The target was a TMhelix containing protein from unclassified Caudoviricetes, or possibly one domain of it: MKKLLIALMAAASFTAQADSIYFGGWSNHLSGSTDKTGYEYNEKHDLIALEYKQVFVGTMINSYDTRSYVLGYCFEPLSTKYVDFKILAGAVHGYEKHQNDILRMGSLNGFIAPAVELNTPYVKPVVMLFGEAVTLTFKYEF

The starting design was a minibinder of 64 residues: SHEEEETLKALAKVIRYARKNGNRDLLATAEAMERLVKSGKFSVQIAVFASLLGEAVEEEERDN

Folding the sequences together gives this model.
């Protein structure tokens, strides 16, 4: 009970500080619509993520139709007038070992994903490369 | 391979730009990708990202 209350209070505090929100999430896999076993990838992720400075936390429906939770850091090695180049790195929960064994630590997987963000006002399209999954999402800066 | 060579050429441009402009984060990023390619861990993500970075730094140099 006390640990859950502390976690809820920490989540609420991060939400109050967040400077942007990500939403949507539609993907296509470069090598085809199924994994090696023939499973048809889910391509609609319903992402909701909050970012404060360069830290983000969020949830989505992954490519295997299961709820995932992500926590990570957003590096931005190059910013230009029209486009920002980013690298997303962190941990994700929600995959079984046979679905994702990359940087596996118990029930967590590590990830590193390059991303490109268009410098449009208000709502910014973001294209991310998670392995072979090309994913479009949208970011709103408060 | 041809794709690996093109990727390394793009990364060389990015490294040169990052050193010239004192961009430590870009330099670290490009050098990490270069090490992955040279160690045989080439991937489509590295090829695409390096190519886009290479084009971007060339455009920045032309505008300056």
């Amino acid at each position: 009970m006390k640990k859950l209350l502390i976690a809820l209070m920490a989540a609420a505090s991060f939400t109050a500080q967040a400077d942007s929100i990500y939403f949507g999430g539609w993907s296509n896999h470069l090598s085809g619509s199924t994994d090696k076993t023939g499973y048809e990838y889910n391509e609609k992720h319903d992402l909701i993520a909050l970012e404060y400075k360069q830290v983000f936390v969020g949830t989505m429906i992954n490519s295997y139709d299961t709820r995932s939770y992500v926590l990570g850091y957003c590096f931005e090695p190059l910013s230009t007038k029209y486009v920002d180049f980013k690298i997303l790195a962190g941990a994700v929960h929600g995959y079984e070992k046979h679905q994702n064994d990359i940087l596996r630590m118990g029930s967590l997987n590590g990830f590193i994903a390059p991303a490109v963000e268009l410098n449009t006002p208000y709502v910014k399209p973001v294209v991310m490369l998670f392995g072979e999954a090309v994913t479009l999402t949208f970011k709103y800066e408060f | 391979s041809h794709e690996e060579e093109e990727t390394l050429k793009a990364l060389a441009k990015v490294i040169r730009y990052a050193r010239k402009n004192g961009n430590r984060d870009l330099l670290a990023t490009a050098e990490a990708m270069e090490r992955l390619v040279k160690s045989g861990k080439f991937s489509v993500q590295i090829a695409v990202f390096a190519s886009l970075l290479g084009e971007a730094v060339e455009e920045e140099e032309r505008d300056n």

The site was a largely hydrophobic face of the target, formed by strand residues Phe85, Ile87, Pro114 and Leu129 and bordered by loops. Binder helix 3 lay across these strands, while helix 2 met the target loop carrying Pro77 and Leu78. All structures and effects on binding described here were computed, not measured. A script made each design by applying swaps to the best binder so far, called the parent.

The first design combined Val44→Ile and Phe49→Tyr in helix 3. Val44 had rested on target Leu30, and Phe49 on target Phe85, Ile87 and Pro114. The result was predicted to be a poorer binder than the parent. Both new residues kept those contacts, and the tyrosine added a hydrogen bond to the backbone of target Lys86. That bond may not have repaid the cost of taking a hydroxyl out of water, although neither swap was tested alone.

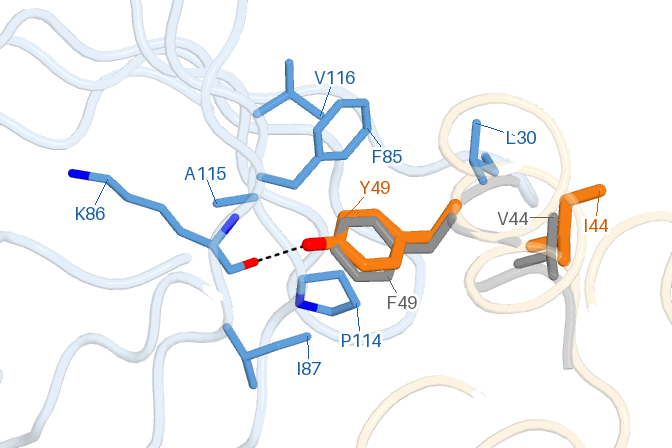
Phe49→Tyr and Val44→Ile, with old side chains in gray, new ones in orange and target residues, including Leu30, Phe85 and Lys86, in blue. Each close-up shows one of several predicted models, with close polar atoms joined by dashes; only those that persist from model to model count as bonds in the text.

Val44→Ile was next paired with Asp25→Arg in helix 2, where the aspartate had lain against target Pro77. The predicted affinity exceeded that of the parent, and both swaps were carried forward. Arg25 only grazed target Glu76 and Pro77, and Ile44 brushed target Leu30, Leu129, Gly131 and Glu132. Elsewhere, binder Gln45 gained a hydrogen bond to the backbone of target Ile112, and binder Leu52 eased off target Phe85. Either that bond or the change from negative to positive charge near Glu76 could have helped.

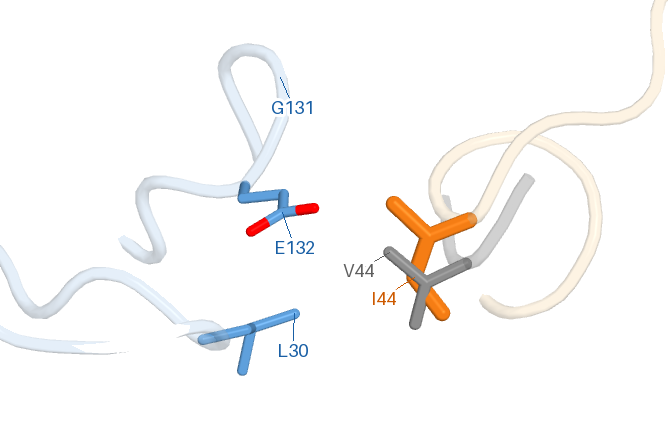
Val44→Ile beside target Leu30, Gly131 and Glu132.

Arg25→Phe, Gln45→Val and Leu52→Ala came together. Arg25 and Leu52 had touched the target only lightly, but Gln45 had hydrogen-bonded to the backbone of target Ile112 and Leu129 while lying against Pro114, Leu129 and Gly131. With these swaps made, the parent was expected to be much the better binder. The design could not be placed reliably on the target. A valine side chain cannot form glutamine's hydrogen bonds, which offered one plausible cause.

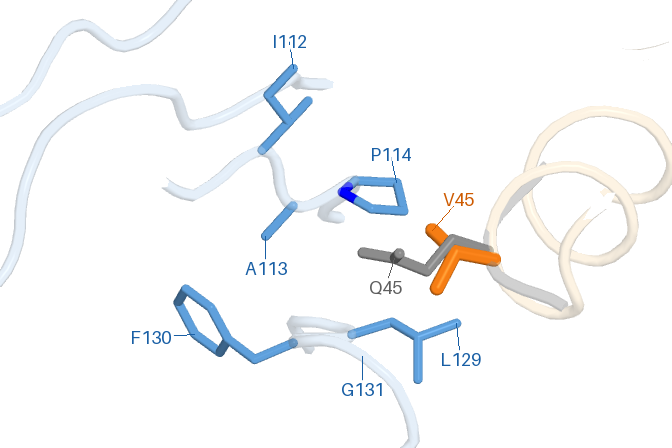
Gln45→Val laid onto the parent's pose, near target Ile112, Pro114, Leu129 and Gly131.

Thr29→Val and Glu31→Leu both fell in helix 2. Thr29 had contacted target Pro77, while Glu31 had no lasting partner on the target. Together the swaps made computed binding far weaker. Val29 reached target Ile87 as well as Pro77, and Leu31 stayed out of the interface, so the contacts did not explain the loss.

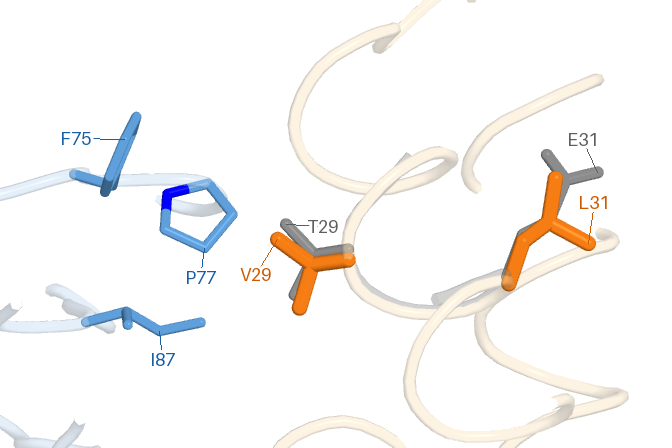
Thr29→Val and Glu31→Leu, with target Phe75, Pro77 and Ile87.

In helix 3, Phe49→Trp enlarged the ring seated among target Phe85, Ile87 and Pro114, and Glu60→Asp shortened the side chain on target Thr80. This design was modelled as a far poorer binder than the parent, and no dependable arrangement of the complex emerged. The indole may have been too bulky for the space, or the aspartate too short to reach its partner.

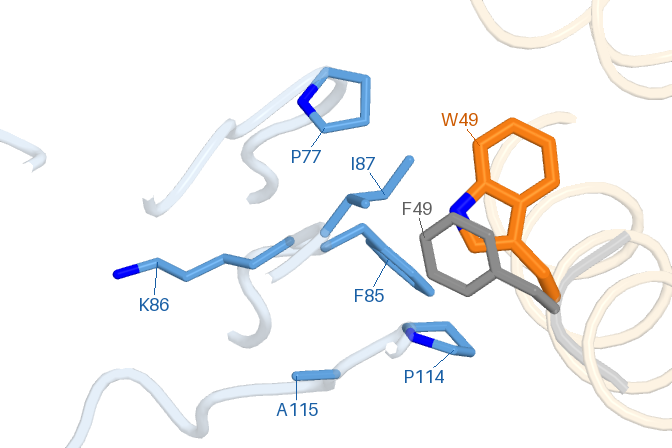
Phe49→Trp superimposed on the parent's pose, among target Phe85, Ile87 and Pro114.

Another design joined Thr29→Val to Lys41→Arg in a loop and Glu59→Gln in helix 3. Of the old residues, only Thr29 had a steady partner, target Pro77. The computed affinity roughly equalled that of the parent, which was retained. Val29 again added contact with target Ile87, this time without a penalty. The comparison cast suspicion on Glu31→Leu in the earlier pairing, perhaps through an effect on the binder's own fold.

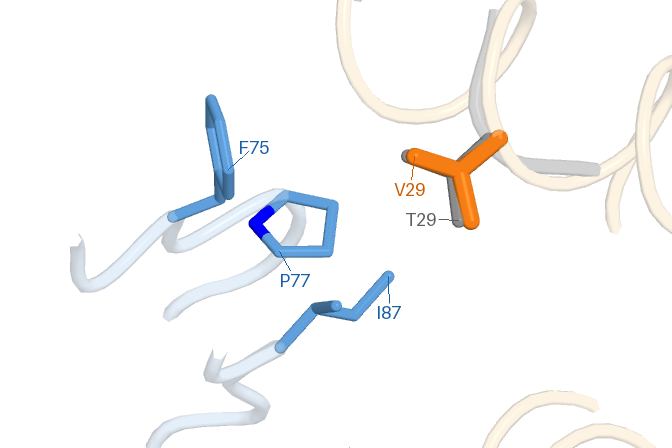
Thr29→Val near target Phe75, Pro77 and Ile87.

Thr29→Val was then combined with Phe42→Leu in a loop and Glu61→Asp in helix 3. Again only the threonine, on target Pro77, had been part of the interface. Once these swaps were in place, the parent was predicted to be outperformed, and all three were carried forward. Val29 lay against target Pro77 and Ile87, while Leu42 and Asp61 made no regular contact. Trading a hydroxyl for a methyl plausibly suited this nonpolar patch, but the same valine had now accompanied three different outcomes and could not take sole credit.

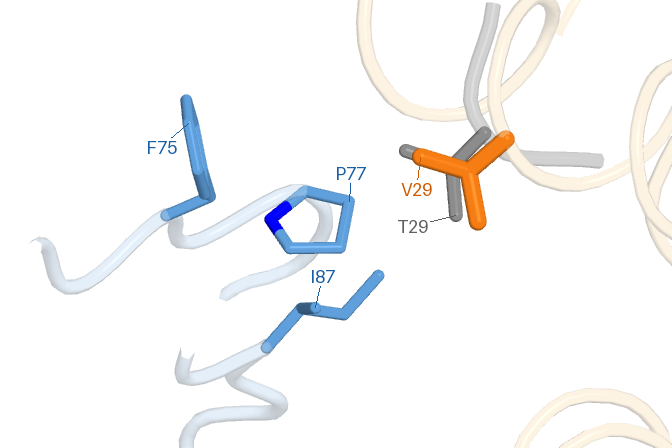
Thr29→Val and the target patch of Phe75, Pro77 and Ile87.

Leu52→Ala and Leu53→Glu altered neighbors in helix 3. Leu52 had skimmed target Phe85 and Val116, whereas Leu53 had nestled against target Leu78 and Phe85. The pair made predicted binding much weaker and left the binder's position uncertain. A carboxylate between two hydrophobic side chains would give up water without gaining a polar partner, so the glutamate seemed the likelier cause.

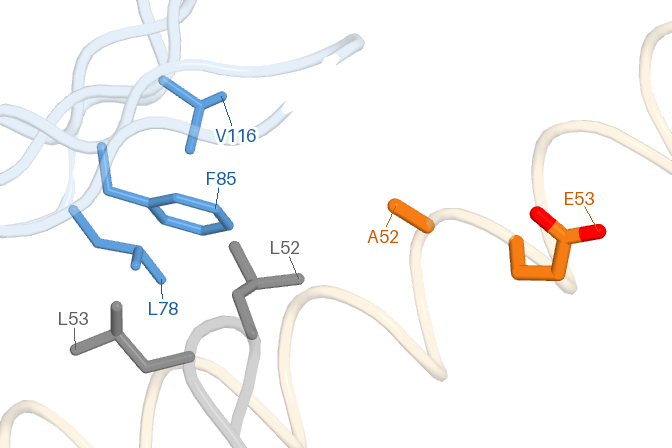
Leu53→Glu and Leu52→Ala laid onto the parent's pose, with target Leu78, Phe85 and Val116.

Lys41→Arg and Glu59→Gln returned as a pair, on a parent that now held Val29. Neither old residue had consistently touched the target. The design was predicted to be a better binder than the parent and took its place. Arg41 and Gln59 also stayed clear of the target, so direct contacts gave no explanation. Removing a negative charge might have altered longer-range electrostatics, but any benefit seemed to depend on context, since the pair had brought no net gain when introduced alongside Thr29→Val.

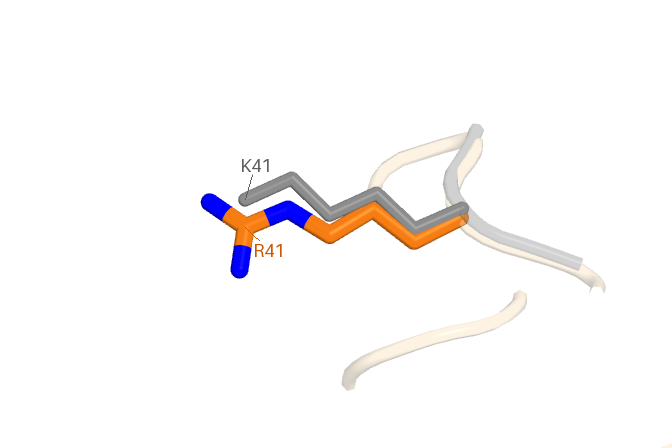
Lys41→Arg, with no target residue near enough to be drawn.

Ser1→Asp changed the binder's first residue, which had no steady target contact, and Ile44→Phe changed one that had brushed target Leu30, Leu129, Gly131 and Glu132. The modelled affinity trailed that of the parent. Asp1 remained uninvolved, while Phe44 settled against target Leu30 and Leu129. Fuller contact was thus no guarantee of improvement, and the cause of the decline was unclear.

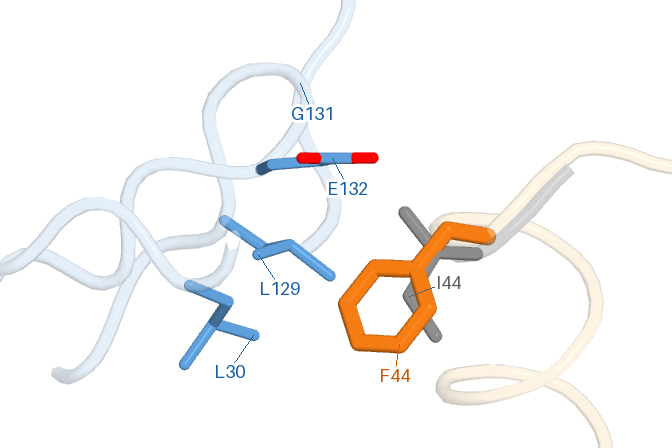
Ile44→Phe with target Leu30, Leu129, Gly131 and Glu132.

Arg25→Met, Val48→Ser and Glu60→Gly spanned both interface helices. In this parent Arg25 leaned on target Phe75, Val48 on target Leu129 and Glu60 on target Thr80. Against a design with these swaps, the parent was predicted to remain by far the better binder. No trustworthy new contacts could be assigned. Serine may have spoiled a hydrophobic contact, and glycine, which lacks a side chain and favors a flexible backbone, may have frayed the end of helix 3.

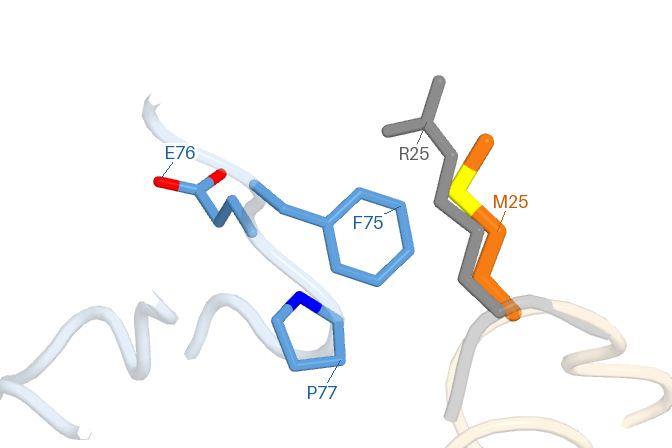
Arg25→Met overlaid on the parent's pose, beside target Phe75, Glu76 and Pro77.

Glu31→Leu and Phe49→Tyr were tried together. Glu31 had been outside the interface, and Phe49 still sat on target Phe85, Ile87 and Pro114. The swaps weakened computed binding. Leu31 found no partner, and Tyr49 kept the ring contacts and again bonded to the backbone of target Lys86. Binder Ile44 and Leu52 closed onto target Leu30 and Phe85, respectively, but binder Gln45 lost its bond to target Ile112. Accommodating the hydroxyl may have shifted helix 3, though Leu31 was also suspect.

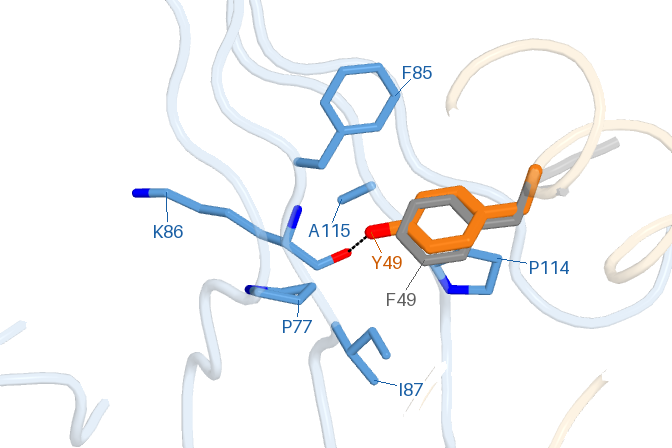
Phe49→Tyr among target Phe85, Lys86, Ile87 and Pro114.

Leu53→Val and Ala56→Pro lay about one helical turn apart. Both old residues had contacted target Phe85, and Leu53 also target Leu78. The product was expected to be a much poorer binder than the parent, and it had no well-defined position on the target. Proline lacks the backbone amide hydrogen that a helix needs and probably distorted helix 3, while valine offered less reach than leucine.

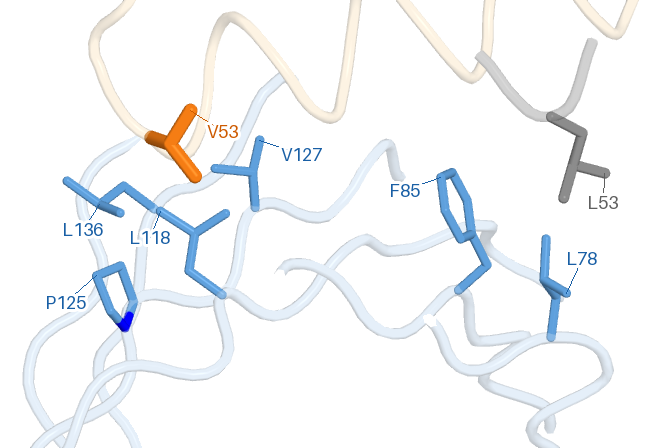
Leu53→Val laid onto the parent's pose, with target residues including Leu78 and Phe85.

Ile44→Tyr and Ala56→Met enlarged two side chains in helix 3. Ile44 had made glancing contacts around target Leu30 and Leu129, and Ala56 had sat against target Phe85. The predicted affinity fell far short of the parent's, and the binding geometry was unresolved. An alanine in direct contact often marks a close approach with little spare room, so methionine may have crowded the interface, as might the tyrosine.

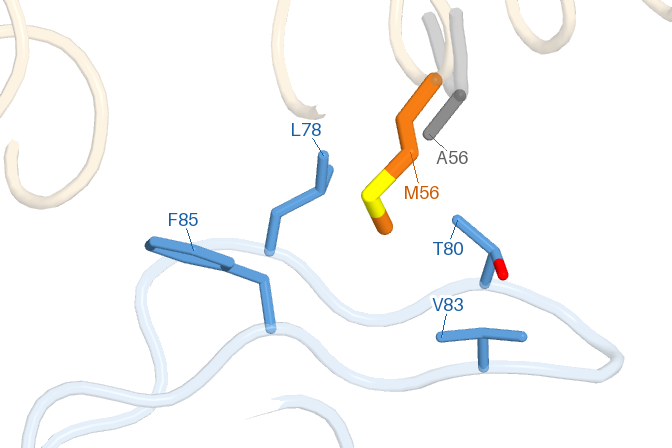
Ala56→Met near target Leu78, Thr80, Val83 and Phe85.

Leu53→Met and Glu60→Leu replaced the leucine on target Leu78 and Phe85 and the glutamate on target Thr80. When these swaps went in, the parent was computed to be much the stronger binder. Met53 kept both partners, but Leu60 only skimmed target Leu78 and Thr80. Binder Leu52 gained contact with target Phe85, and binder Gln45 lost its bond to target Ile112. These modest changes suggested a shift of helix 3 but hardly accounted for so large a drop.

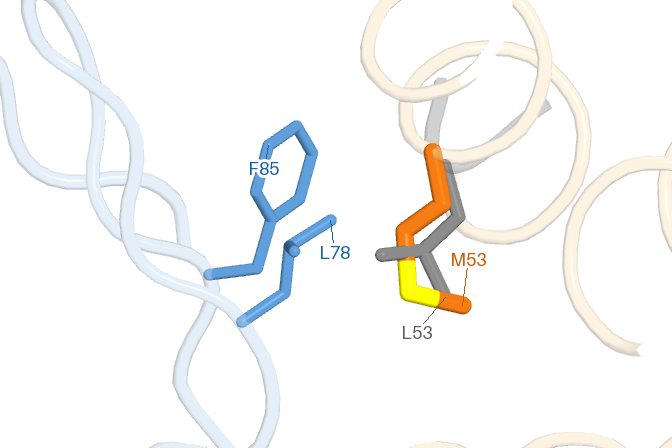
Leu53→Met against target Leu78 and Phe85.

Ile44→Met was coupled with Leu53→Phe. The isoleucine had lain loosely near target Leu30 and Leu129, and the leucine against target Leu78 and Phe85. These swaps made modelled binding far weaker, with no credible placement of the binder. A rigid ring at position 53 may have fitted badly despite being hydrophobic, although a contribution from Met44 could not be excluded.

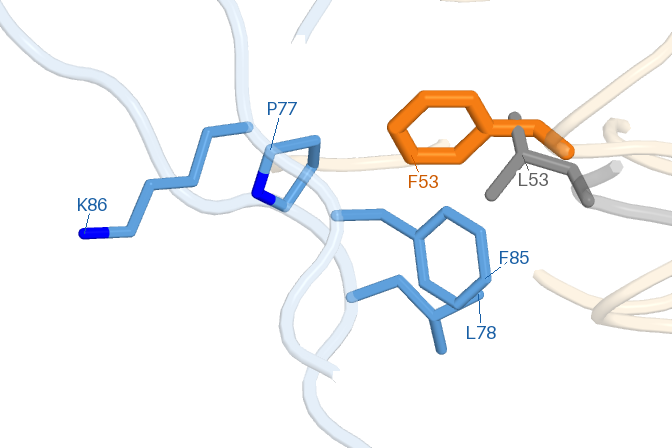
Leu53→Phe with target Pro77, Leu78, Phe85 and Lys86.

Leu26→Asp changed a helix 2 residue resting on target Pro77 and Leu78, and Gln45→Met changed the residue bonded to the backbone of target Ile112 and Leu129. The prediction was for a far poorer binder than the parent. The complex was too uncertain for contacts to be read. Both swaps were plausible causes, since one put a charge at a nonpolar contact and the other removed a hydrogen-bonding amide.

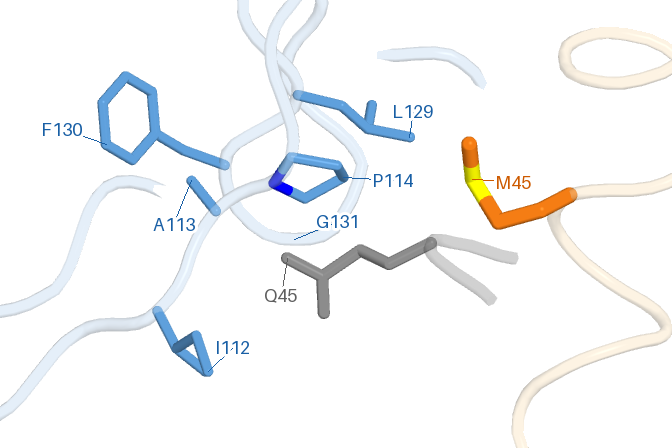
Gln45→Met superimposed on the parent's pose, near target Ile112, Pro114 and Leu129.

Phe49→Met took away the ring lying on target Phe85, Ile87 and Pro114, and Glu60→Gln neutralized the residue on target Thr80. The expected affinity lay far below the parent's, and the binder adopted no convincing orientation. Flexible methionine may have been a poor substitute for a flat aromatic surface, but the lost charge could also have mattered.

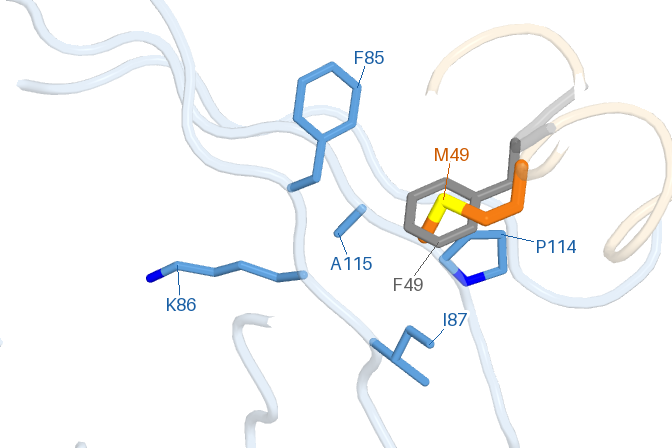
Phe49→Met among target Phe85, Ile87 and Pro114.

Leu53→Phe was also paired with Glu60→Gly, at positions that had contacted target Leu78 and Phe85, and target Thr80, respectively. With both swaps made, the parent was predicted to bind far better than the design, whose contacts could not be established. Each swap had appeared in another large decline, consistent with a misfit at position 53, a loosened helix end, or both.

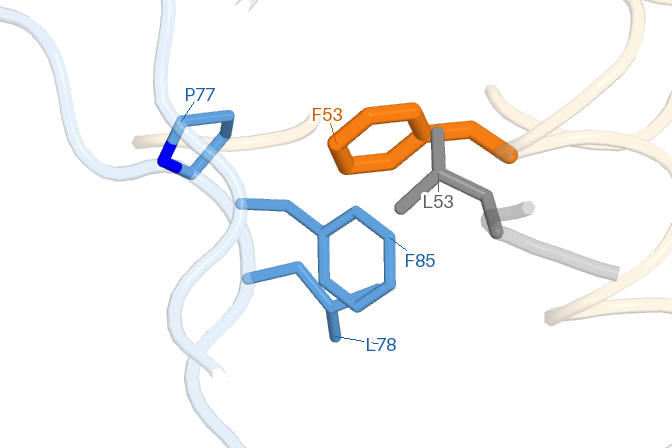
Leu53→Phe beside target Pro77, Leu78 and Phe85.

The best design overall carried Asp25→Arg, Thr29→Val, Lys41→Arg, Phe42→Leu, Val44→Ile, Glu59→Gln and Glu61→Asp. It had a confidently modelled interface and was predicted to bind far better than the starting design. Its sequence was: SHEEEETLKALAKVIRYARKNGNRRLLAVAEAMERLVKSGRLSIQIAVFASLLGEAVEQEDRDN

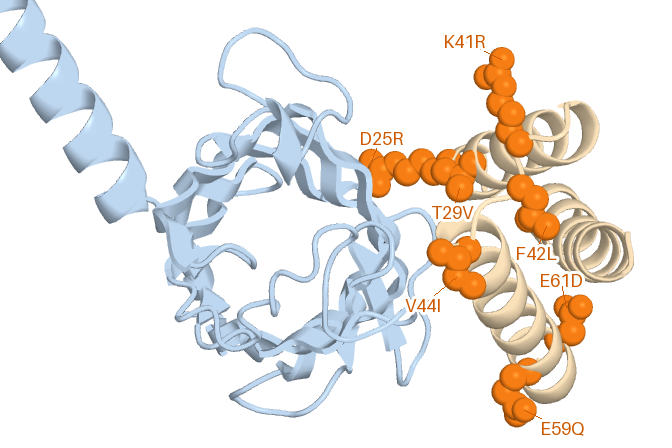
The whole final complex, with the target in pale blue, the binder in pale orange and side chains that differ from the start as orange spheres.

Taken together, the predictions favored a closely fitted hydrophobic face on binder helix 3. It consisted of a plain aromatic ring at position 49 on target Phe85, Ile87 and Pro114, leucine at 53 on target Leu78 and Phe85, a small alanine at 56 on the same Phe85, and valine at 48 on target Leu129. Polar residues flanked this face, with the amide of binder Gln45 bonding to the backbone of target Ile112 and Leu129, and binder Glu60 resting on target Thr80.

Around target Pro77, the favored binder offered a hydrogen bond from Asn23 to the backbone and nonpolar side chains at positions 26 and 29. Leu26 also met target Leu78, Val29 reached target Phe75 and Ile87, and Arg25 lay on that Phe75. The predicted gains came with swaps in this region, at the lightly engaged position 44, and outside the interface, where contacts could not explain them.

The predictions disfavored designs that resized or added polarity to the hydrophobic face, replaced Gln45 or Glu60, put a charge at position 26, an aromatic ring at 44 or leucine at 31, or brought proline or glycine into helix 3. Because swaps always came in groups, each of these cautions was an inference. Keeping the existing fit of helix 3 generally fared better than adding bulk or a hydroxyl to it.